Designing a nanobody against a YraN family protein

The site on this YraN family protein poses a familiar chemical problem: leucine, alanine and methionine side chains share a helix with a glutamate and other polar groups, flanked by loops and strands. A binder has to cover nonpolar surface while leaving the polar groups either water or a partner. The binder here is a nanobody, and every structure and binding effect described is a computational prediction, not a measurement.

Target sequence: MQRTSHLASRSERGRIAWQSGVNAESVAEQALLSHGWTILLRRARTPAGEIDLVALKDGRLSFIEVKKRQTHTLAVQSISERQRIRIMNGAELLLASHPQWDYDSVAFDVIVVDASNTARRIRDVFWQS

Starting nanobody: QVQLQESGGGLVQAGGSLRLSCAASGSIFSFRSVGWYRQAPGKEREFVAAILITGPPYYADSVKGRFTISRDNAKNTVYLQMNSLKPEDTAVYYCAVFNVRSPSTAYWGQGTQVTVSS

Predicted starting complex, target first:
């Protein structure tokens, strides 16, 4: 069934494909850690939806959506109004359930991870209705 | 300038029920969430439940299925229905309002005592 030189070649390609299929959330998390962020929560579930990452740096508490794209050229433009409401509602529930968190401000960010596993953070400044 | 006042606390036997109320003086429209918290002697304040203006309620695991949070916008009031009470539910219960954008604008009530006897 198995185990020809073709399968060995496929094993090598599989390893390359595995690299390109590395979990985008793990890449985003490592990028945040390398830039001095503290990760407070991962894949936080709320009745309003799941928040991919919650991180803190220098008093800034960021609620982060991670997106995997072929390249960064499909810039994450505006998050749709429905998505923004969902993310904001989830963040409010997480803030309410973690009154011990010590922060000065809240941000809503997107991290885009491309096919080369390079992460880029995009800040979103439109979080108030 | 929101003032919150809790009421409905008291002494109740284990297995019993109480309904707490959190009445707001001032516009609660400035806040998207209202939460209930509790603090037992010698312990840190802990989350119990929260409700959004237009969203689903959220509960701590320790009270899920026994407590229900609800709101009456016409009365500017949030409720916590507590059923199947246990001695470990004994605490001072606080309500609070938060704004996700500005945490320094959180407002807390003064608390109401709930005591659950065996």
């Amino acid at each position: 069934m198995q185990r020809t030189s073709h399968l060995a070649s496929r094993s090598e390609r599989g390893r390359i494909a595995w690299q390109s299929g590395v979990n985008a959330e793990s890449v985003a998390e490592q990028a945040l850690l390398s830039h001095g962020w503290t990760i407070l929560l991962r894949r936080a579930r709320t009745p309003a939806g799941e928040i991919d990452l919650v991180a803190l740096k220098d008093g800034r508490l960021s609620f982060i959506e991670v997106k995997k794209r072929q390249t960064h050229t499909l810039a994450v433009q505006s998050i749709s109004e429905r998505q923004r409401i969902r993310i904001m509602n989830g963040a409010e529930l997480l803030l309410a359930s973690h009154p011990q968190w010590d922060y000065d401000s809240v941000a809503f960010d997107v991290i885009v991870v491309d096919a080369s596993n390079t992460a880029r953070r995009i800040r979103d400044v439109f979080w108030q209705s | 300038q929101v003032q919150l006042q809790e009421s409905g606390g008291g002494l109740v036997q284990a297995g019993g029920s109480l309904r707490l109320s959190c009445a707001a003086s001032g516009s609660i429209f400035s806040f998207r969430s209202v939460g209930w918290y509790r603090q037992a002697p010698g312990k840190e304040r802990e989350f119990v439940a929260a409700i959004l203006i237009t969203g689903p309620p959220y509960y701590a695991d320790s009270v899920k299925g026994r407590f229900t949070i609800s709101r009456d916008n016409a009365k500017n009031t949030v409720y916590l229905q507590m059923n199947s009470l246990k001695p470990e539910d004994t605490a001072v219960y606080y309500c609070a309002v938060f704004n996700v954008r500005s945490p320094s604008t959180a407002y807390w009530g003064q608390g109401t005592q709930v005591t659950v006897s065996s």

Numbering is sequential along each chain, not by an antibody scheme. At the start, the nanobody's framework residues Tyr37 and Phe47 meet target Ala96, Arg32 in CDR1 forms a salt bridge with target Glu92, and CDR2 and CDR3 lie against the helix and nearby loops. Each step makes one or more swaps in the incumbent, the best nanobody so far.

1. Leu52→Val/Pro57→Ala/Val100→Ser. In CDR2, Leu52 rests on target Asn89, Glu92 and Leu93, and Pro57 grazes target Pro47; in CDR3, Val100 meets target Glu92 and Leu95. From what the model says, the swaps likely have little effect on binding, and the incumbent stays. Val52 loses target Glu92, but Ser100 hydrogen-bonds to it and binder Pro56 gains target Ala48, so losses and gains may cancel.

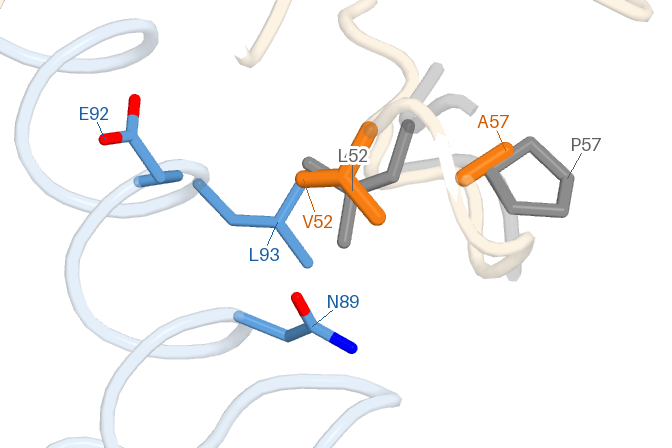
Leu52→Val and Pro57→Ala, with old side chains in gray, new ones in orange, and target Asn89, Glu92 and Leu93 in blue. These views use one predicted model apiece and draw its polar contacts as dashes; the text follows the consensus of the predictions, so the two can differ.

2. Tyr58→Met. This CDR2 ring lies against target Pro47, Leu93 and Ser97. The model flags a possible large loss of affinity, and the swap is dropped. The variant cannot be placed reliably, so it is only an inference that this interface depends on the ring's broad, rigid surface.

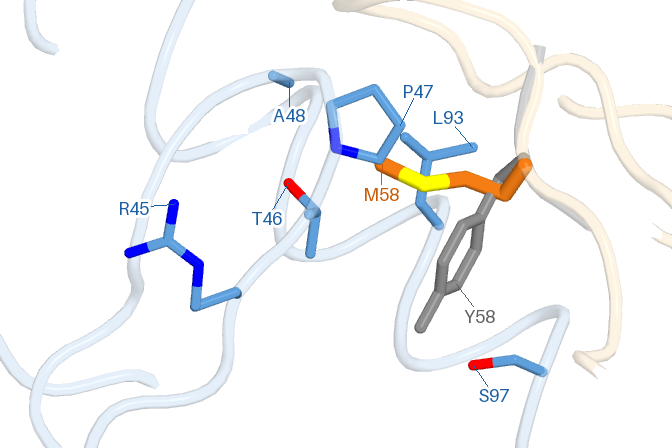
Tyr58→Met laid onto the incumbent's pose, with target Pro47, Leu93 and Ser97.

3. Pro103→Ser. The CDR3 proline sits against target Tyr103. As a result of the swap, predicted affinity is neither gained nor lost, and proline stays. Serine keeps that contact and hydrogen-bonds to the tyrosine's backbone, but the pose shifts and binder Pro56 leaves target Pro47, perhaps offsetting the new bond.

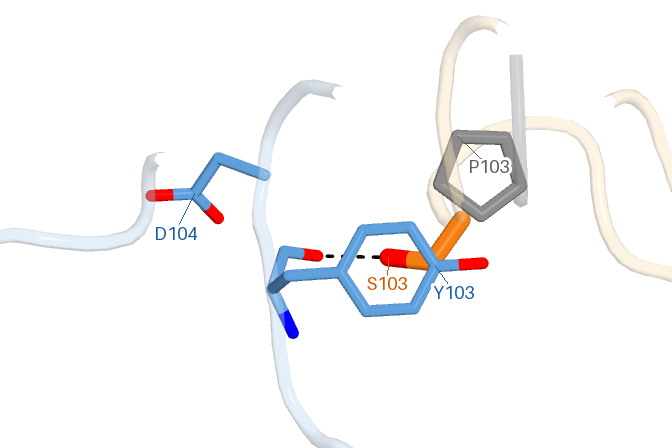
Pro103→Ser beside target Tyr103 and Asp104.

4. Ala50→Phe/Leu52→Phe/Tyr58→Asp. In CDR2, Ala50 brushes target Leu93 and Ala96, while Leu52 and Tyr58 both cover that leucine. Taken together, the swaps are predicted to hurt binding badly and are discarded. No dependable pose emerges. The new rings may crowd the helix, and aspartate brings charge to a largely nonpolar patch, but these effects cannot be separated.

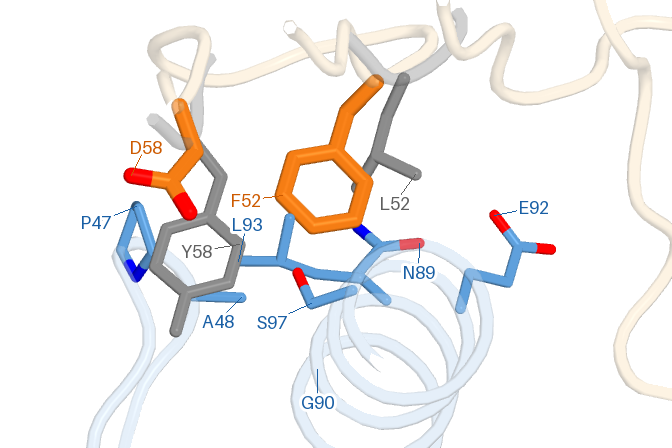
Leu52→Phe and Tyr58→Asp with target Pro47, Asn89, Glu92, Leu93 and Ser97.

5. Leu52→Tyr. The leucine fits against target Asn89, Glu92 and Leu93. Introduced into the incumbent, the swap produces a large loss in predicted binding and is rejected. The model finds no convincing placement; probably an aromatic ring is too bulky so close to the helix.

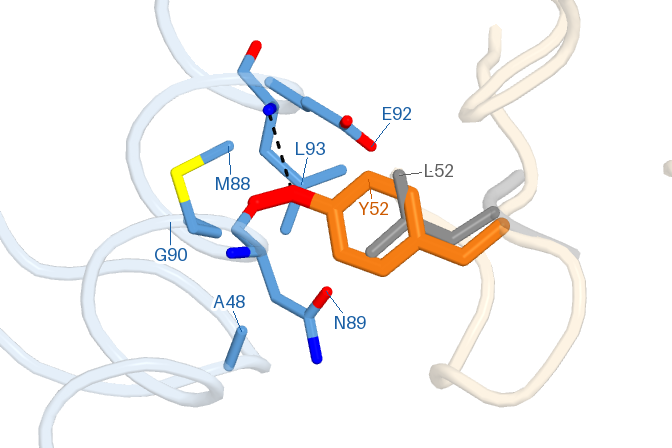
Leu52→Tyr with target Asn89, Gly90, Glu92 and Leu93.

6. Val100→Asp. The valine touches target Glu92 and Leu95. According to the model, the swap likely diminishes binding greatly, so valine stays. There is no trustworthy pose to inspect. Since neutral serine is tolerated in step 1, charge is the likelier problem: a carboxylate would be costly to bury and repelled by target Glu92.

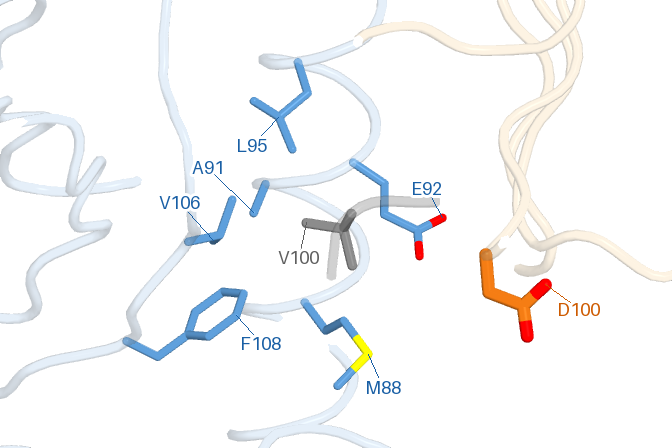
Val100→Asp laid onto the incumbent's pose, with target Glu92, Leu95 and Phe108.

7. Ser33→Gly/Leu52→Val/Pro103→Ile. Ser33 in CDR1 skims target Glu92, Leu52 spans target Asn89, Glu92 and Leu93, and Pro103 meets target Tyr103. The prediction flags a possible affinity loss, and the incumbent stands. Gly33 has no stable contact, Val52 keeps only target Leu93, and Ile103 hardly reaches the tyrosine. Thinner packing plausibly outweighs a new hydrogen bond from binder Thr54 to target Asn89.

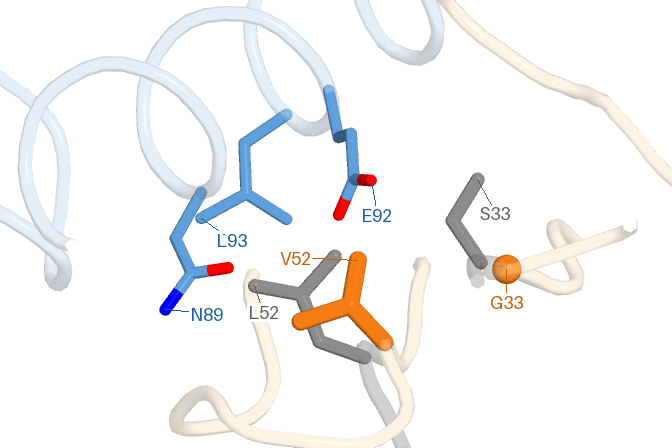
Leu52→Val and Ser33→Gly with target Asn89, Glu92 and Leu93.

8. Leu52→Ser/Arg101→Tyr/Pro103→Phe. Leu52 lies on the target helix and Pro103 on target Tyr103, while Arg101 in CDR3 has no lasting partner. As a result of these swaps, predicted affinity is lost, and none is kept. The pose is uncertain. Removing nonpolar surface at position 52 could be responsible, as could the added rings.

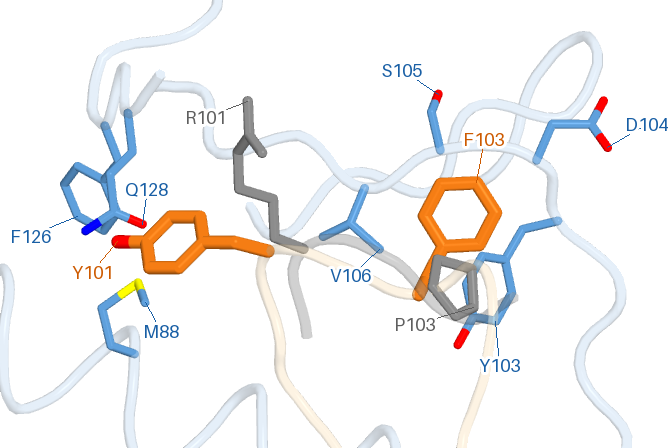
Pro103→Phe and Arg101→Tyr with target Met88, Tyr103, Asp104 and Val106.

9. Leu52→Ile/Pro56→Ile/Val100→Ile. Leu52 contacts target Asn89, Glu92 and Leu93, Pro56 in CDR2 contacts target Pro47, and Val100 contacts target Glu92 and Leu95. Introduced into the incumbent, the swaps produce a gain in predicted binding, and all are carried forward. Ile52 keeps the leucine's partners, Ile56 settles on target Ala48, and Ile100 extends to target Ala91 and Phe108. Fuller hydrophobic packing is a reasonable explanation, though no single swap can take the credit.

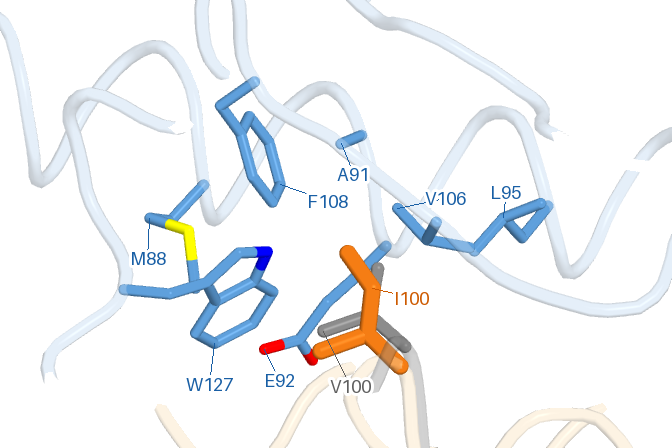
Val100→Ile among target Ala91, Glu92, Leu95 and Phe108.

10. Ile53→Thr. This CDR2 residue only grazes target Glu92. From what the model says, the swap likely leaves binding unchanged, and it is not adopted. Threonine hydrogen-bonds to that glutamate through both backbone and side chain, and binder Thr54 closes on target Asn89. The new bonds may merely replace those the glutamate would make with water.

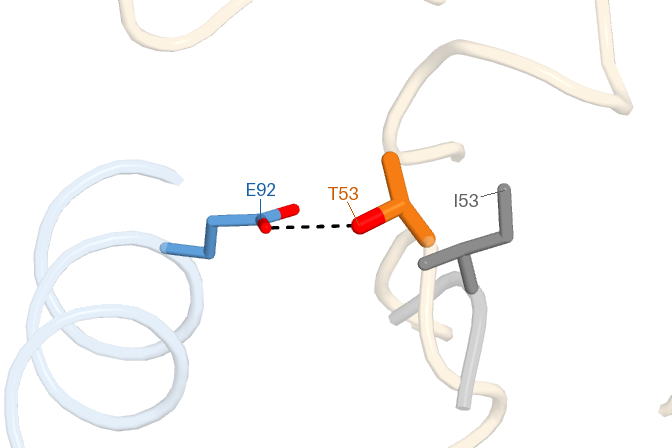
Ile53→Thr beside target Glu92.

11. Thr54→Val/Ile56→Leu/Ile100→Met. Thr54 in CDR2 brushes target Asn89, Ile56 meets target Ala48, and Ile100 covers target Ala91, Glu92, Leu95 and Phe108. The model flags this set as possibly neutral for affinity, so the incumbent remains. Val54 stays peripheral, Leu56 adds target Pro47 and Leu93, and Met100 trades target Glu92 for Val106. Positions 56 and 100 appear to accept more than one hydrophobic shape.

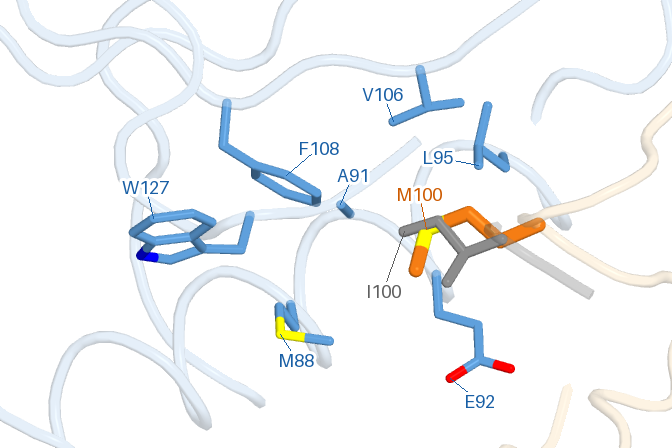
Ile100→Met among target Ala91, Leu95, Val106 and Phe108.

12. Arg101→Tyr. In the present incumbent, the arginine leans on target Trp127 and hydrogen-bonds to target Ser129. With the swap, computed affinity is neither gained nor lost, and arginine stays. Tyrosine makes only glancing contact with target Met88, Asp104, Ser105 and Trp127, which suggests that the arginine's interactions contribute little.

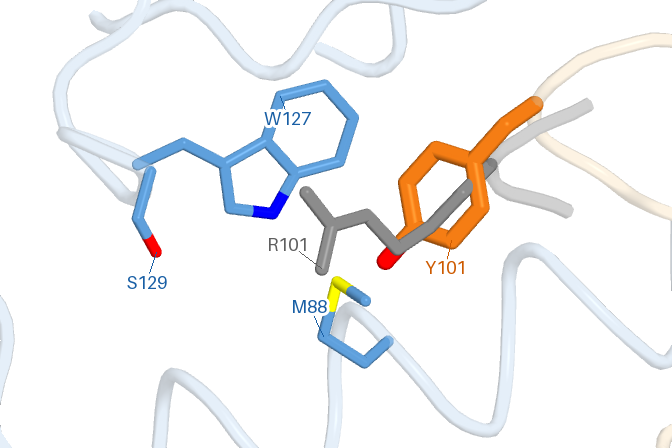
Arg101→Tyr with target Met88, Trp127 and Ser129.

13. Phe98→Glu. Consider this CDR3 ring, which rests on target Ala96. The swap is predicted to hurt binding and is dropped. Glu98 hydrogen-bonds to target Tyr103, and binder Ile100 gains target Met88. At target Glu92, binder Arg32 recovers its starting salt bridge while binder Ser33 loses a hydrogen bond. The gains apparently do not repay replacing a nonpolar cover with a charge.

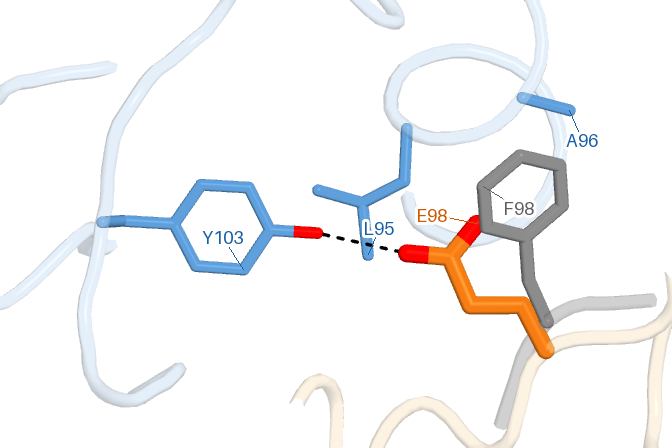
Phe98→Glu with target Leu95, Ala96 and Tyr103.

14. Thr54→Tyr/Ile56→Leu/Tyr58→Gly. Thr54 skims target Asn89, Ile56 touches target Ala48, and Tyr58 covers target Pro47, Leu93 and Ser97. Introduced into the incumbent, the swaps produce no net change in modelled binding and are not kept. Tyr54 and Gly58 make only faint contact, but Leu56 spreads over target Pro47, Ala48 and Leu93, and binder Ile100 gains target Val106. The leucine may partly stand in for the missing ring.

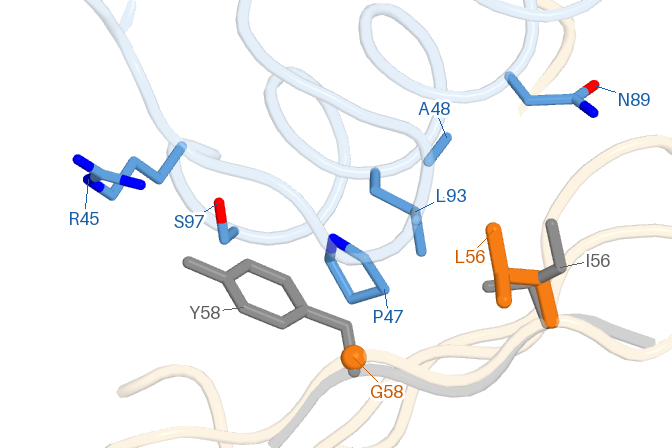
Ile56→Leu and Tyr58→Gly with target Pro47, Ala48, Leu93 and Ser97.

15. Tyr58→Met. The tyrosine still lies against target Pro47, Leu93 and Ser97. From what the model says, the swap likely enhances binding, and this variant becomes the incumbent. Methionine has the same partners, so the contacts do not explain the gain. Compare step 2, where the identical swap fares very badly: perhaps the isoleucines from step 9 now secure the pose well enough for a flexible side chain to adapt to the surface.

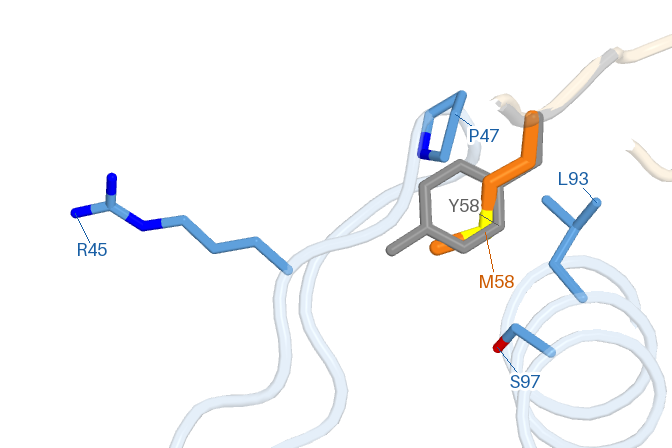
Tyr58→Met with target Arg45, Pro47, Leu93 and Ser97.

16. Ile52→Tyr/Ile56→Tyr/Ile100→Arg. Ile52 lies on the target helix, Ile56 on target Pro47 and Ala48, and Ile100 among target Ala91, Glu92, Leu95, Val106, Phe108 and Trp127. The model flags a possible large affinity loss, and the incumbent stands. No reliable pose results. Crowding at 52 and buried charge at 100 would echo steps 5 and 6, although neither is isolated here.

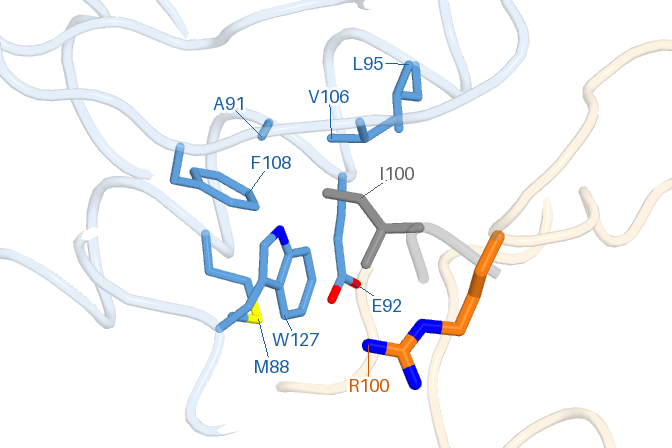
Ile100→Arg laid onto the incumbent's pose, with target Glu92, Leu95, Val106, Phe108 and Trp127.

17. Ser33→Asp/Thr54→Arg/Arg101→Glu. Ser33 grazes target Glu92, Thr54 grazes target Asn89, and Arg101 rests on target Trp127. As a result of these swaps, much predicted affinity is lost, and they are rejected. The nanobody adopts a different pose: Asp33 has no stable partner, Arg54 brushes target Glu92, Leu95 and Ala96, and Glu101 meets target Ile85 and Met88. The rearranged charges, including an acid near target Glu92, may disfavor the original orientation.

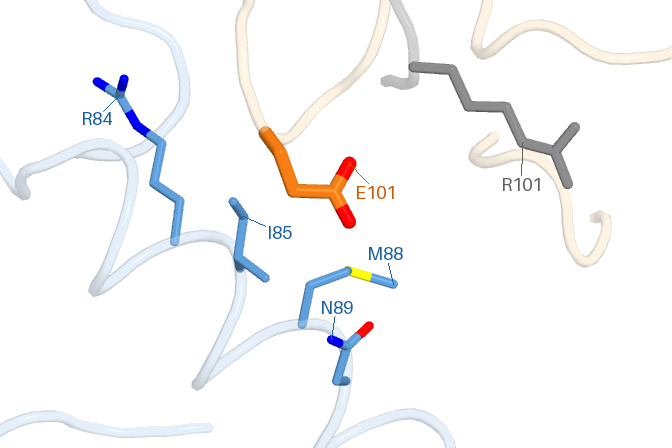
Arg101→Glu with the old binder laid onto the new pose, beside target Arg84, Ile85, Met88 and Asn89.

The best design overall comes from step 15 and carries Leu52→Ile/Pro56→Ile/Tyr58→Met/Val100→Ile. It is predicted to bind far better than the starting nanobody, with moderate confidence in the modelled interface.

Final nanobody: QVQLQESGGGLVQAGGSLRLSCAASGSIFSFRSVGWYRQAPGKEREFVAAIIITGIPMYADSVKGRFTISRDNAKNTVYLQMNSLKPEDTAVYYCAVFNIRSPSTAYWGQGTQVTVSS

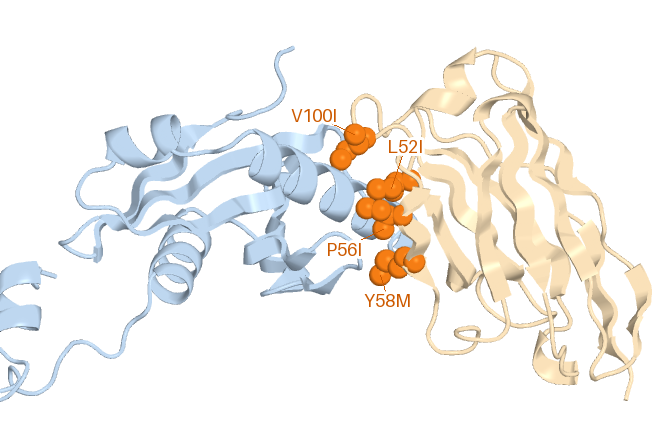
The final complex, with the target in pale blue, the binder in pale orange, and side chains that differ from the start as orange spheres.

What does this target want? The predictions favor medium-sized, nonaromatic hydrophobic side chains around its helix. Binder position 100 suits isoleucine, and apparently methionine, reaching toward target Leu95, Val106 and Phe108. Position 52 suits isoleucine or leucine against target Asn89, Glu92 and Leu93, and position 56 takes either beside target Pro47 and Ala48. Methionine is favored at 58, but only in the design that already has the three isoleucines. Binder Tyr37, Phe47 and Phe98 complete the interface with aromatic cover around target Ala96, though of these only Phe98 is tested.

The predictions disfavor an aromatic ring at 52 and an acid at 98 or 100. Arginine at 100 and rearranged charges at the rim are also suspect, on the evidence of combined swaps. Extra hydrogen bonds from positions 53 and 103 bring no computed benefit, so well-fitted nonpolar contact appears to matter more at this site than added polar bonds.